Designing a minibinder against a Clostridiales glutaredoxin domain protein

The target is a glutaredoxin domain-containing protein from a Clostridiales bacterium. Its site is a helical surface, formed by two stretches of the chain, that mixes hydrophobic and polar side chains.

Target sequence: MKINIEKAVDITNTCLCCNTIKEIEEKLKEYNEKNKTEYTLEIKCFLYTTNDCGICALAKNLIKSQNLKIQVIHAESDQQIEYLRENNVHSFPALEIKAGEKTEFITGSEAGAYIASNMSKFK

Starting binder, 64 residues: MSFEEYMQTPEYKRYAAEKDEVIRLALKYLKELGLDSEERKQFVINLLNAAFMEFIFEQWAKAN

Predicted starting complex, target first:
């Protein structure tokens, strides 16, 4: 049974993009042992894409070929566009790394490069 | 249009430039992480080029 990890990320007080999942898991393990809890880490990753975007296509093909745990979203709905706008996302692709309410974005060619260089985070 | 002709189009050249930028940034990240062995660098380059070629064949097929 998985518990909502918002509290686990808050407890570790760590940057999702700046720290490895392993580092966050280690901090969470320490907390769980000290406090007799069983919080677990669950990070969800989304790649927002649009039409006529070469980097989006490159990233999508990389995700497919390497079977990465990143959900590809074609950004079409007003709700999706507004969500991105609220998070100051102005370019595609947009990689979202999310744990509950905490989220971080990497956009453009940097998103593609990040995925290629950090594939183990997404397996 | 032949595949060779497609490779001379501005569309292809834009896609190729984008791919080269991703490769350059990926190698920069590997170096910053201390993971930039020659073997690993070549693996990342080959992987990104393979993904790029799959995309390019799809674009060419749409044009033909």
């Amino acid at each position: 049974m998985k518990i909502n990890i918002e509290k686990a990320v808050d407890i570790t007080n760590t940057c999702l993009c700046c720290n490895t999942i392993k580092e966050i898991e280690e901090k969470l393990k320490e907390y769980n042992e000290k406090n007799k809890t069983e919080y677990t880490l669950e990070i969800k990753c989304f790649l927002y894409t649009t039409n006529d975007c070469g980097i989006c296509a490159l990233a999508k093909n990389l995700i497919k070929s390497q079977n990465l745990k990143i959900q590809v979203i074609h950004a079409e709905s007003d709700q999706q566009i507004e969500y991105l706008r609220e998070n100051n996302v102005h370019s595609f692709p947009a990689l979202e790394i999310k744990a509950g309410e905490k989220t971080e974005f990497i956009t453009g060619s940097e998103a593609g490069a990040y995925i290629a260089s950090n594939m183990s985070k997404f397996k | 249009m032949s595949f060779e002709e497609y490779m001379q189009t501005p569309e292809y050249k834009r896609y190729a430039a984008e791919k080269d930028e991703v490769i350059r940034l990926a190698l920069k990240y590997l170096k910053e992480l201390g993971l930039d062995s020659e073997e690993r660098k070549q693996f990342v380059i080959n992987l990104l080029n393979a993904a790029f070629m799959e995309f390019i064949f799809e674009q060419w097929a749409k044009a033909n």

The binder lays its second and third helices across target residues Gly54 to Gln66 and Ser109 to Met119. Every complex here is a model, and every outcome is predicted from those models rather than measured.

The first step puts leucine in place of Glu21 and glutamate in place of Val22, in the binder's second helix, giving a far poorer predicted binder. Glu21 only grazes target Ser109, but Val22 nestles among target Ile55, Leu58, Ser109, Gly112 and Ala113. The variant cannot be placed reliably; burying a charge is the likely cause, though neither substitution is isolated.

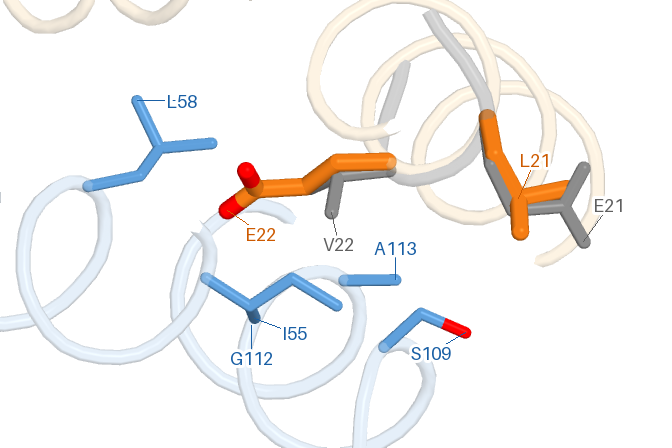
Glu22 and Leu21 overlaid on the earlier pose near target Ile55, Leu58 and Ala113, with old side chains gray, new ones orange and target residues blue. These views use one predicted model apiece and draw its polar contacts as dashes; the discussion ignores those that don't recur across predictions.

With asparagine in place of Leu33 and lysine in place of Leu47, the design is a much poorer predicted binder than the start. Leu33 is peripheral, whereas Leu47, on the third helix, rests against target Leu62, Gln66 and Met119. That largely greasy patch may suit a charge badly.

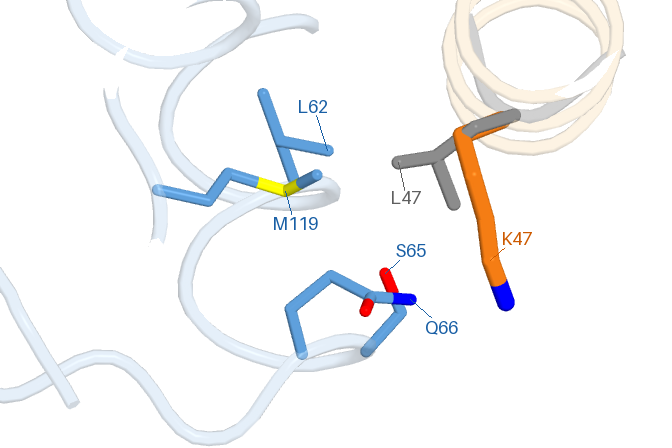
Lysine in place of Leu47, overlaid near target Leu62, Gln66 and Met119.

Next come leucine in place of Glu18, tyrosine in place of Leu25 and isoleucine in place of Phe52, making a far poorer predicted binder. Glu18 lies against target Ile55, Leu25 meets target Ser109 and Glu110, and Phe52 brushes target Leu58. Tyrosine may be too bulky, but any of the three could be responsible.

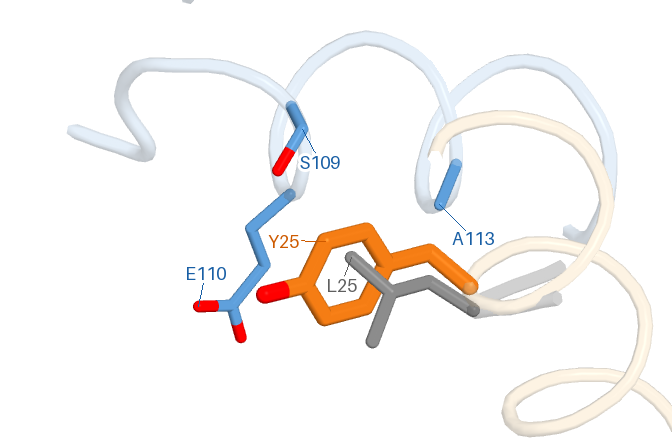
Tyrosine in place of Leu25, overlaid near target Ser109, Glu110 and Ala113.

Histidine in place of both Leu33 and Leu47, with tryptophan in place of Glu54, yields a much poorer predicted binder. Tryptophan cannot keep Glu54's salt bridge to target Lys64, and histidine brings polarity where Leu47 meets target Leu62 and Met119. Either could contribute.

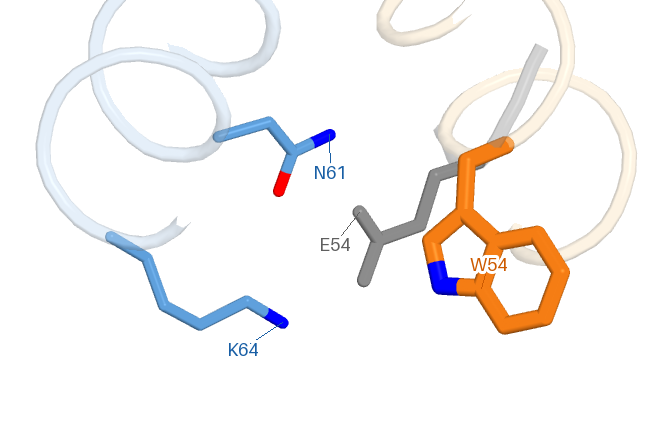
Tryptophan in place of Glu54, overlaid near target Asn61 and Lys64.

Leucine in place of Glu18 and tyrosine in place of Ala51 make a far poorer predicted binder. Ala51 sits close enough for a backbone hydrogen bond with target Asn61, so a ring probably has no room, although losing Glu18 may also matter.

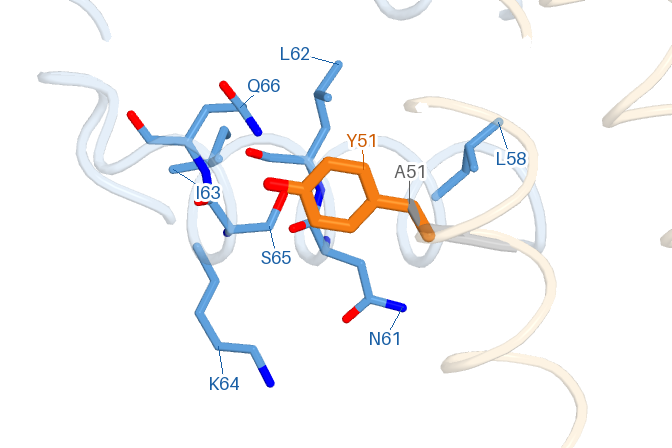
Tyrosine in place of Ala51, overlaid near target Leu58, Asn61 and Leu62.

Phenylalanine in place of Tyr29 gives a much poorer predicted binder. This second-helix tyrosine lies against target Glu110, Ala113 and Tyr114 and hydrogen-bonds to Glu110. Only the hydroxyl is removed, which suggests that its polar interaction helps seat the starting design.

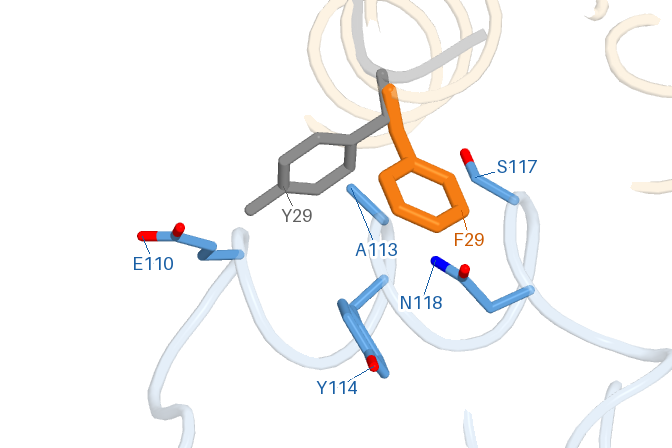
Phenylalanine in place of Tyr29, overlaid near target Glu110, Ala113 and Tyr114.

With isoleucine in place of Leu25 and alanine in place of Leu48, the design is a better predicted binder and becomes the running best. Ile25 keeps target Ser109 and Glu110 and adds Ala113. Ala48 gives up leucine's contact with target Ala116 and just grazes Leu58. Elsewhere, binder Ala51 gains target Leu62, while binder Ala26 loses its backbone hydrogen bond to target Ser117. The helices may be settling differently, but this step alone cannot apportion the credit.

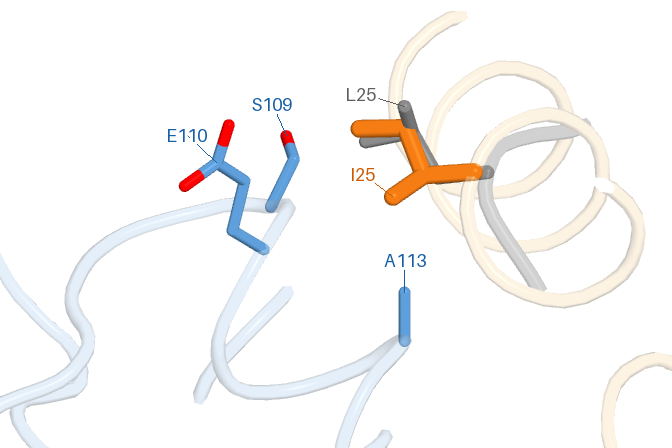
Isoleucine in place of Leu25, with target Ser109, Glu110 and Ala113.

On that background, leucine in place of Ala26 produces a far poorer predicted binder. Ala26 sits directly against target Ala113. Facing alanines let helices approach closely, and leucine probably wedges them apart.

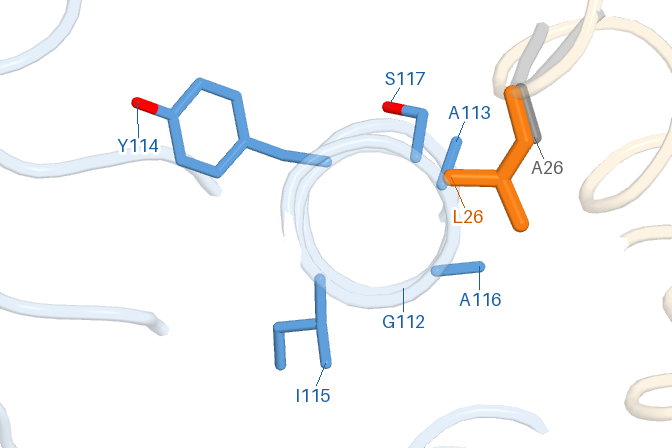
Leucine in place of Ala26, overlaid near target Ala113, Ala116 and Ser117.

Asparagine in place of Phe55 makes a much poorer predicted binder. The third-helix ring covers target Gly54 and Ala57, small residues that leave the helix surface accessible. A short polar amide presumably cannot replace that cover.

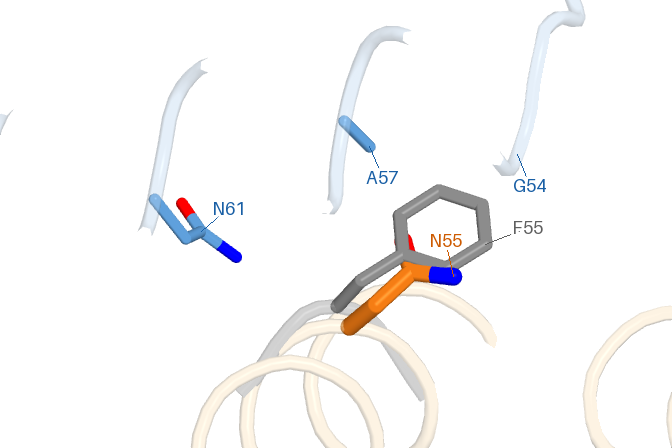
Asparagine in place of Phe55, overlaid near target Gly54, Ala57 and Asn61.

The next step combines isoleucine in place of Glu21, valine in place of Leu30 and tyrosine in place of Phe55, and the result is a far poorer predicted binder. Valine may fall short of target Ser117, which Leu30 reaches, and tyrosine adds a hydroxyl near target Gly54 and Ala57. Two new beta-branched residues could also weaken the second helix. These effects cannot be separated.

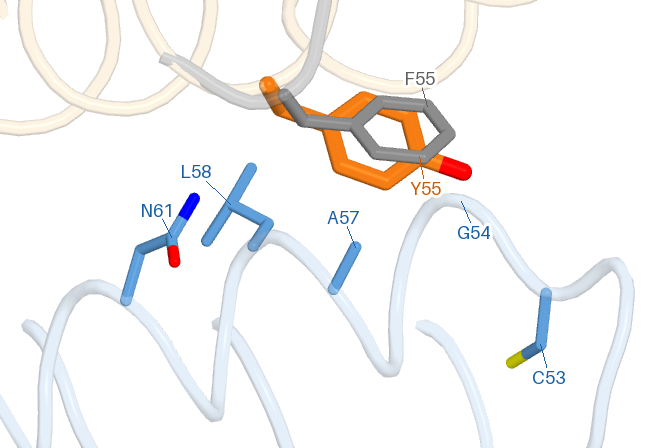
Tyrosine in place of Phe55, overlaid near target Gly54, Ala57 and Leu58.

Proline in place of Ala26, with lysine in place of Leu47, gives a much poorer predicted binder. Proline probably distorts the helix where it meets target Ala113, while lysine again brings charge toward target Met119. Either might suffice.

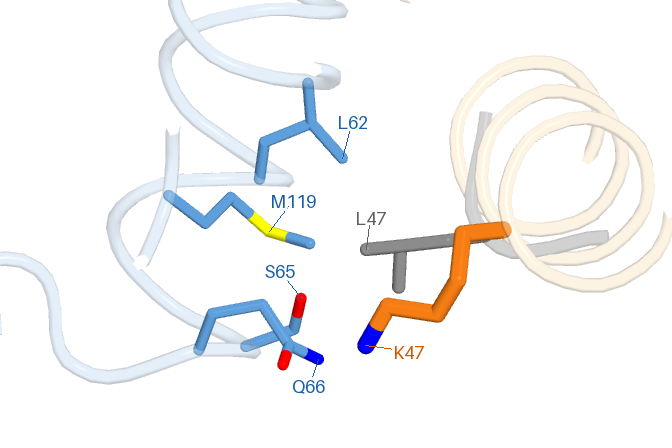
Lysine in place of Leu47, overlaid near target Leu62, Ser65, Gln66 and Met119.

With isoleucine in place of Lys19, the design is a far poorer predicted binder. Lys19 leans on target Leu58, plausibly through its long, flexible hydrocarbon stem. Isoleucine is more hydrophobic but may lack the reach.

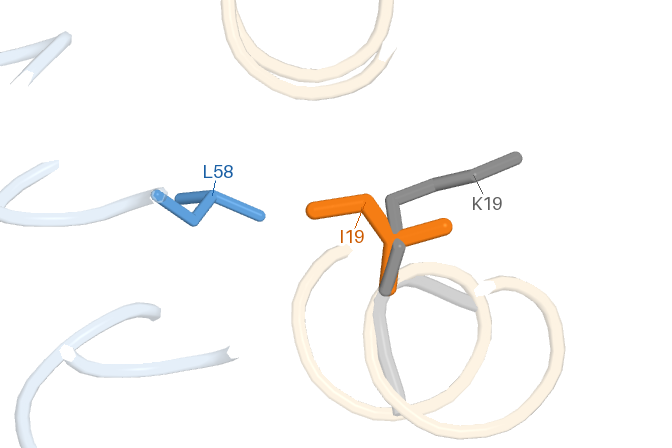
Isoleucine in place of Lys19, overlaid near target Leu58.

Tryptophan in place of Glu21 yields a much poorer predicted binder. Glu21 has only a glancing contact with target Ser109, and the variant has no dependable placement, so the contacts do not explain a loss this large.

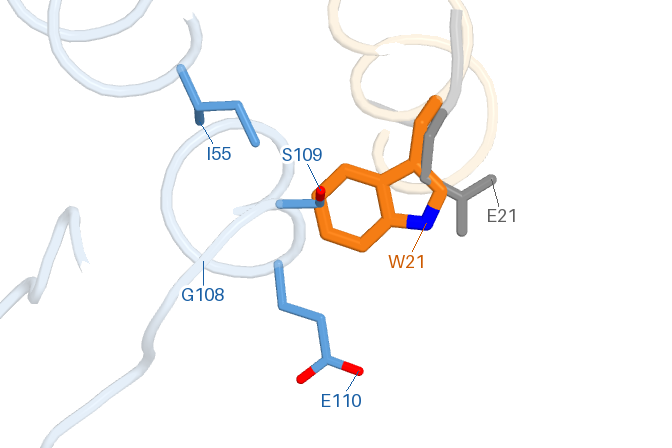
Tryptophan in place of Glu21, overlaid near target Ile55, Ser109 and Glu110.

Phenylalanine in place of Ile25 and threonine in place of Ala51 make a far poorer predicted binder. Ile25 fits against target Ser109, Glu110 and Ala113, and Ala51 against target Asn61 and Leu62. Both substitutions add bulk, so crowding at either is plausible.

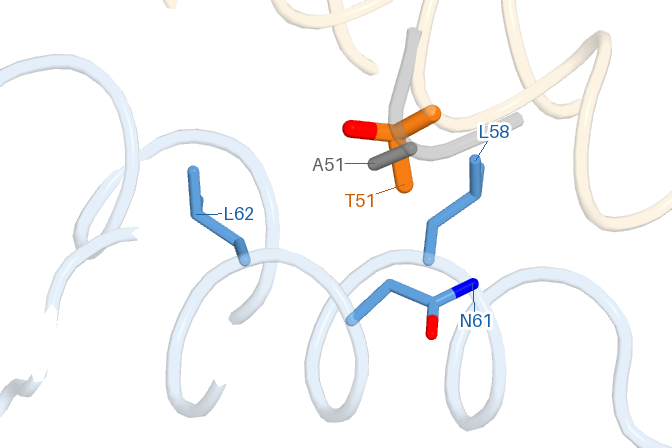
Threonine in place of Ala51, with target Leu58, Asn61 and Leu62.

Lysine in place of Glu54 gives a much poorer predicted binder. In the running best, Glu54 rests on target Asn61. Target Lys64, its salt-bridge partner in the starting design, is nearby and would probably repel the new positive charge.

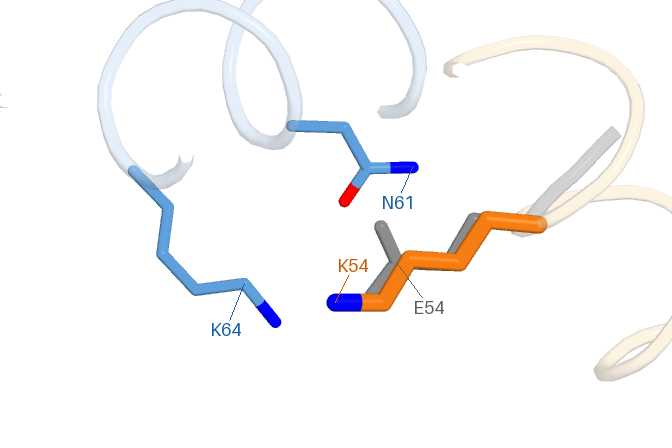
Lysine in place of Glu54, overlaid near target Asn61 and Lys64.

Leucine in place of Ile25 produces a far better predicted binder, the new running best. Leu25 holds target Ser109 and Glu110 but drops Ala113, and binder Ala51 gains target Leu58. Leucine's greater ease in a helix may help. The design now differs from the start only by Ala48, so the earlier gain belongs to that substitution and came despite the isoleucine. Trimming Leu48 plausibly lets the third helix sit closer.

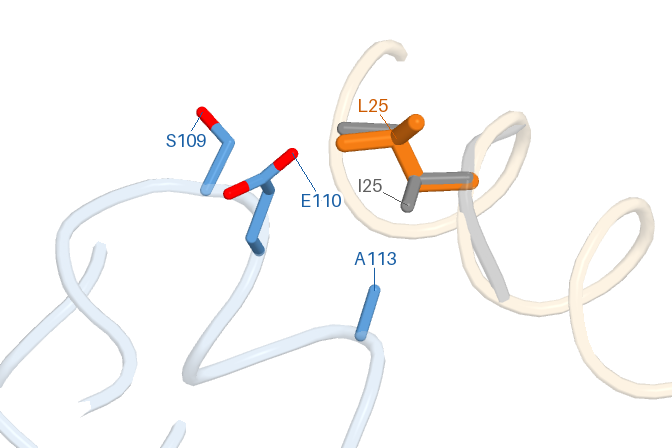
Leucine in place of Ile25, with target Ser109, Glu110 and Ala113.

With isoleucine in place of Leu47, the design is a far poorer predicted binder. Leu47 now contacts target Gln66 and Met119. Size and hydrophobicity hardly change, which points to shape: a branch next to the backbone may fit badly here.

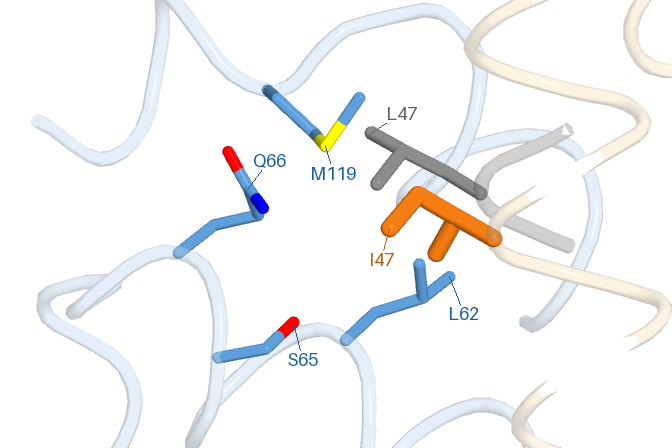
Isoleucine in place of Leu47, overlaid near target Leu62, Gln66 and Met119.

Histidine in place of Tyr15, glutamate in place of Leu35 and alanine in place of Leu47 give a better predicted binder, and all three are kept. His15 retains only a trace of tyrosine's contact with target Gly54. Glu35, in a loop, brushes target Ser117, where leucine had no steady partner. Ala47 merely skims target Leu62, Gln66 and Met119. Meanwhile binder Val44 gains target Ala116, and binder Val22 loses target Ile55. Less bulk may again let the third helix settle, but no single substitution can be credited.

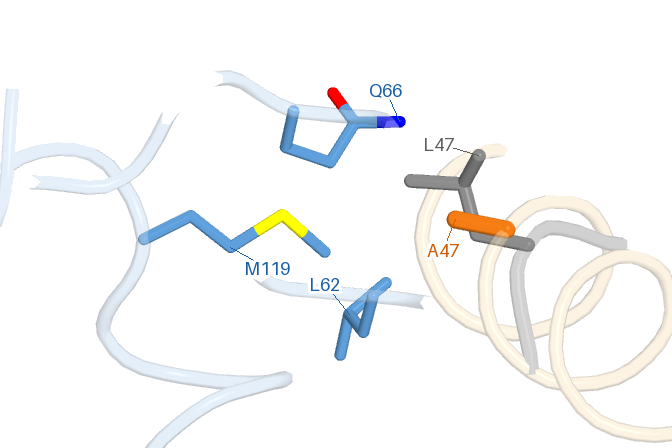
Alanine in place of Leu47, with target Leu62, Gln66 and Met119.

That design is the best overall. It carries His15, Glu35, Ala47 and Ala48, has a confidently modelled interface, and is a far better predicted binder than the start.

Final binder: MSFEEYMQTPEYKRHAAEKDEVIRLALKYLKELGEDSEERKQFVINAANAAFMEFIFEQWAKAN

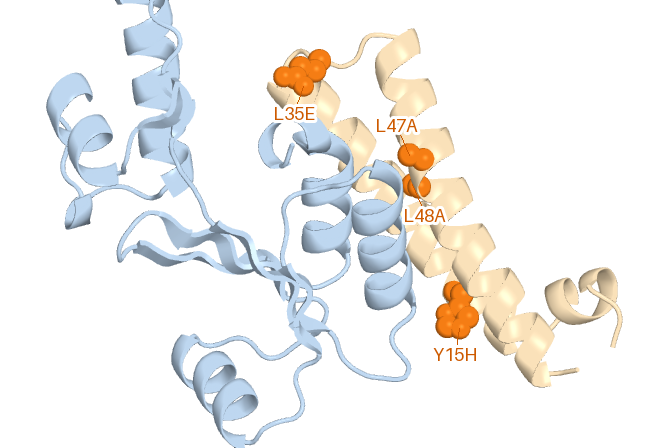
The final complex, with the target pale blue, the binder pale orange and side chains that differ from the start as orange spheres.

On the binder's second helix, the predictions favor long side chains, Glu18 and Lys19, over target Ile55 and Leu58, and compact nonpolar Val22 and Ala26 against target Ala113. Leucine is preferred to isoleucine at position 25, and Leu30 covers target Ser117. Tyr29 lies on target Ala113 and Tyr114; its hydroxyl looks worth keeping, although the final model lacks the original hydrogen bond.

On the third helix, they favor alanine at 48, accept it at 47, and retain a small Ala51 against target Leu58, Asn61 and Leu62. Around these, hydrophobic Phe43 and Val44 meet target Met119 and Ala116, acidic Glu54 pairs with target Lys64, and aromatic Phe55 covers target Gly54 and Ala57. The predictions argue against bulk at binder position 26, isoleucine at 19 or 47, tryptophan at 21, a positive charge at 54 and a small polar residue at 55. Charge at 22 or 47 and bulk at 51 also look unfavorable, though that evidence comes only from combined substitutions.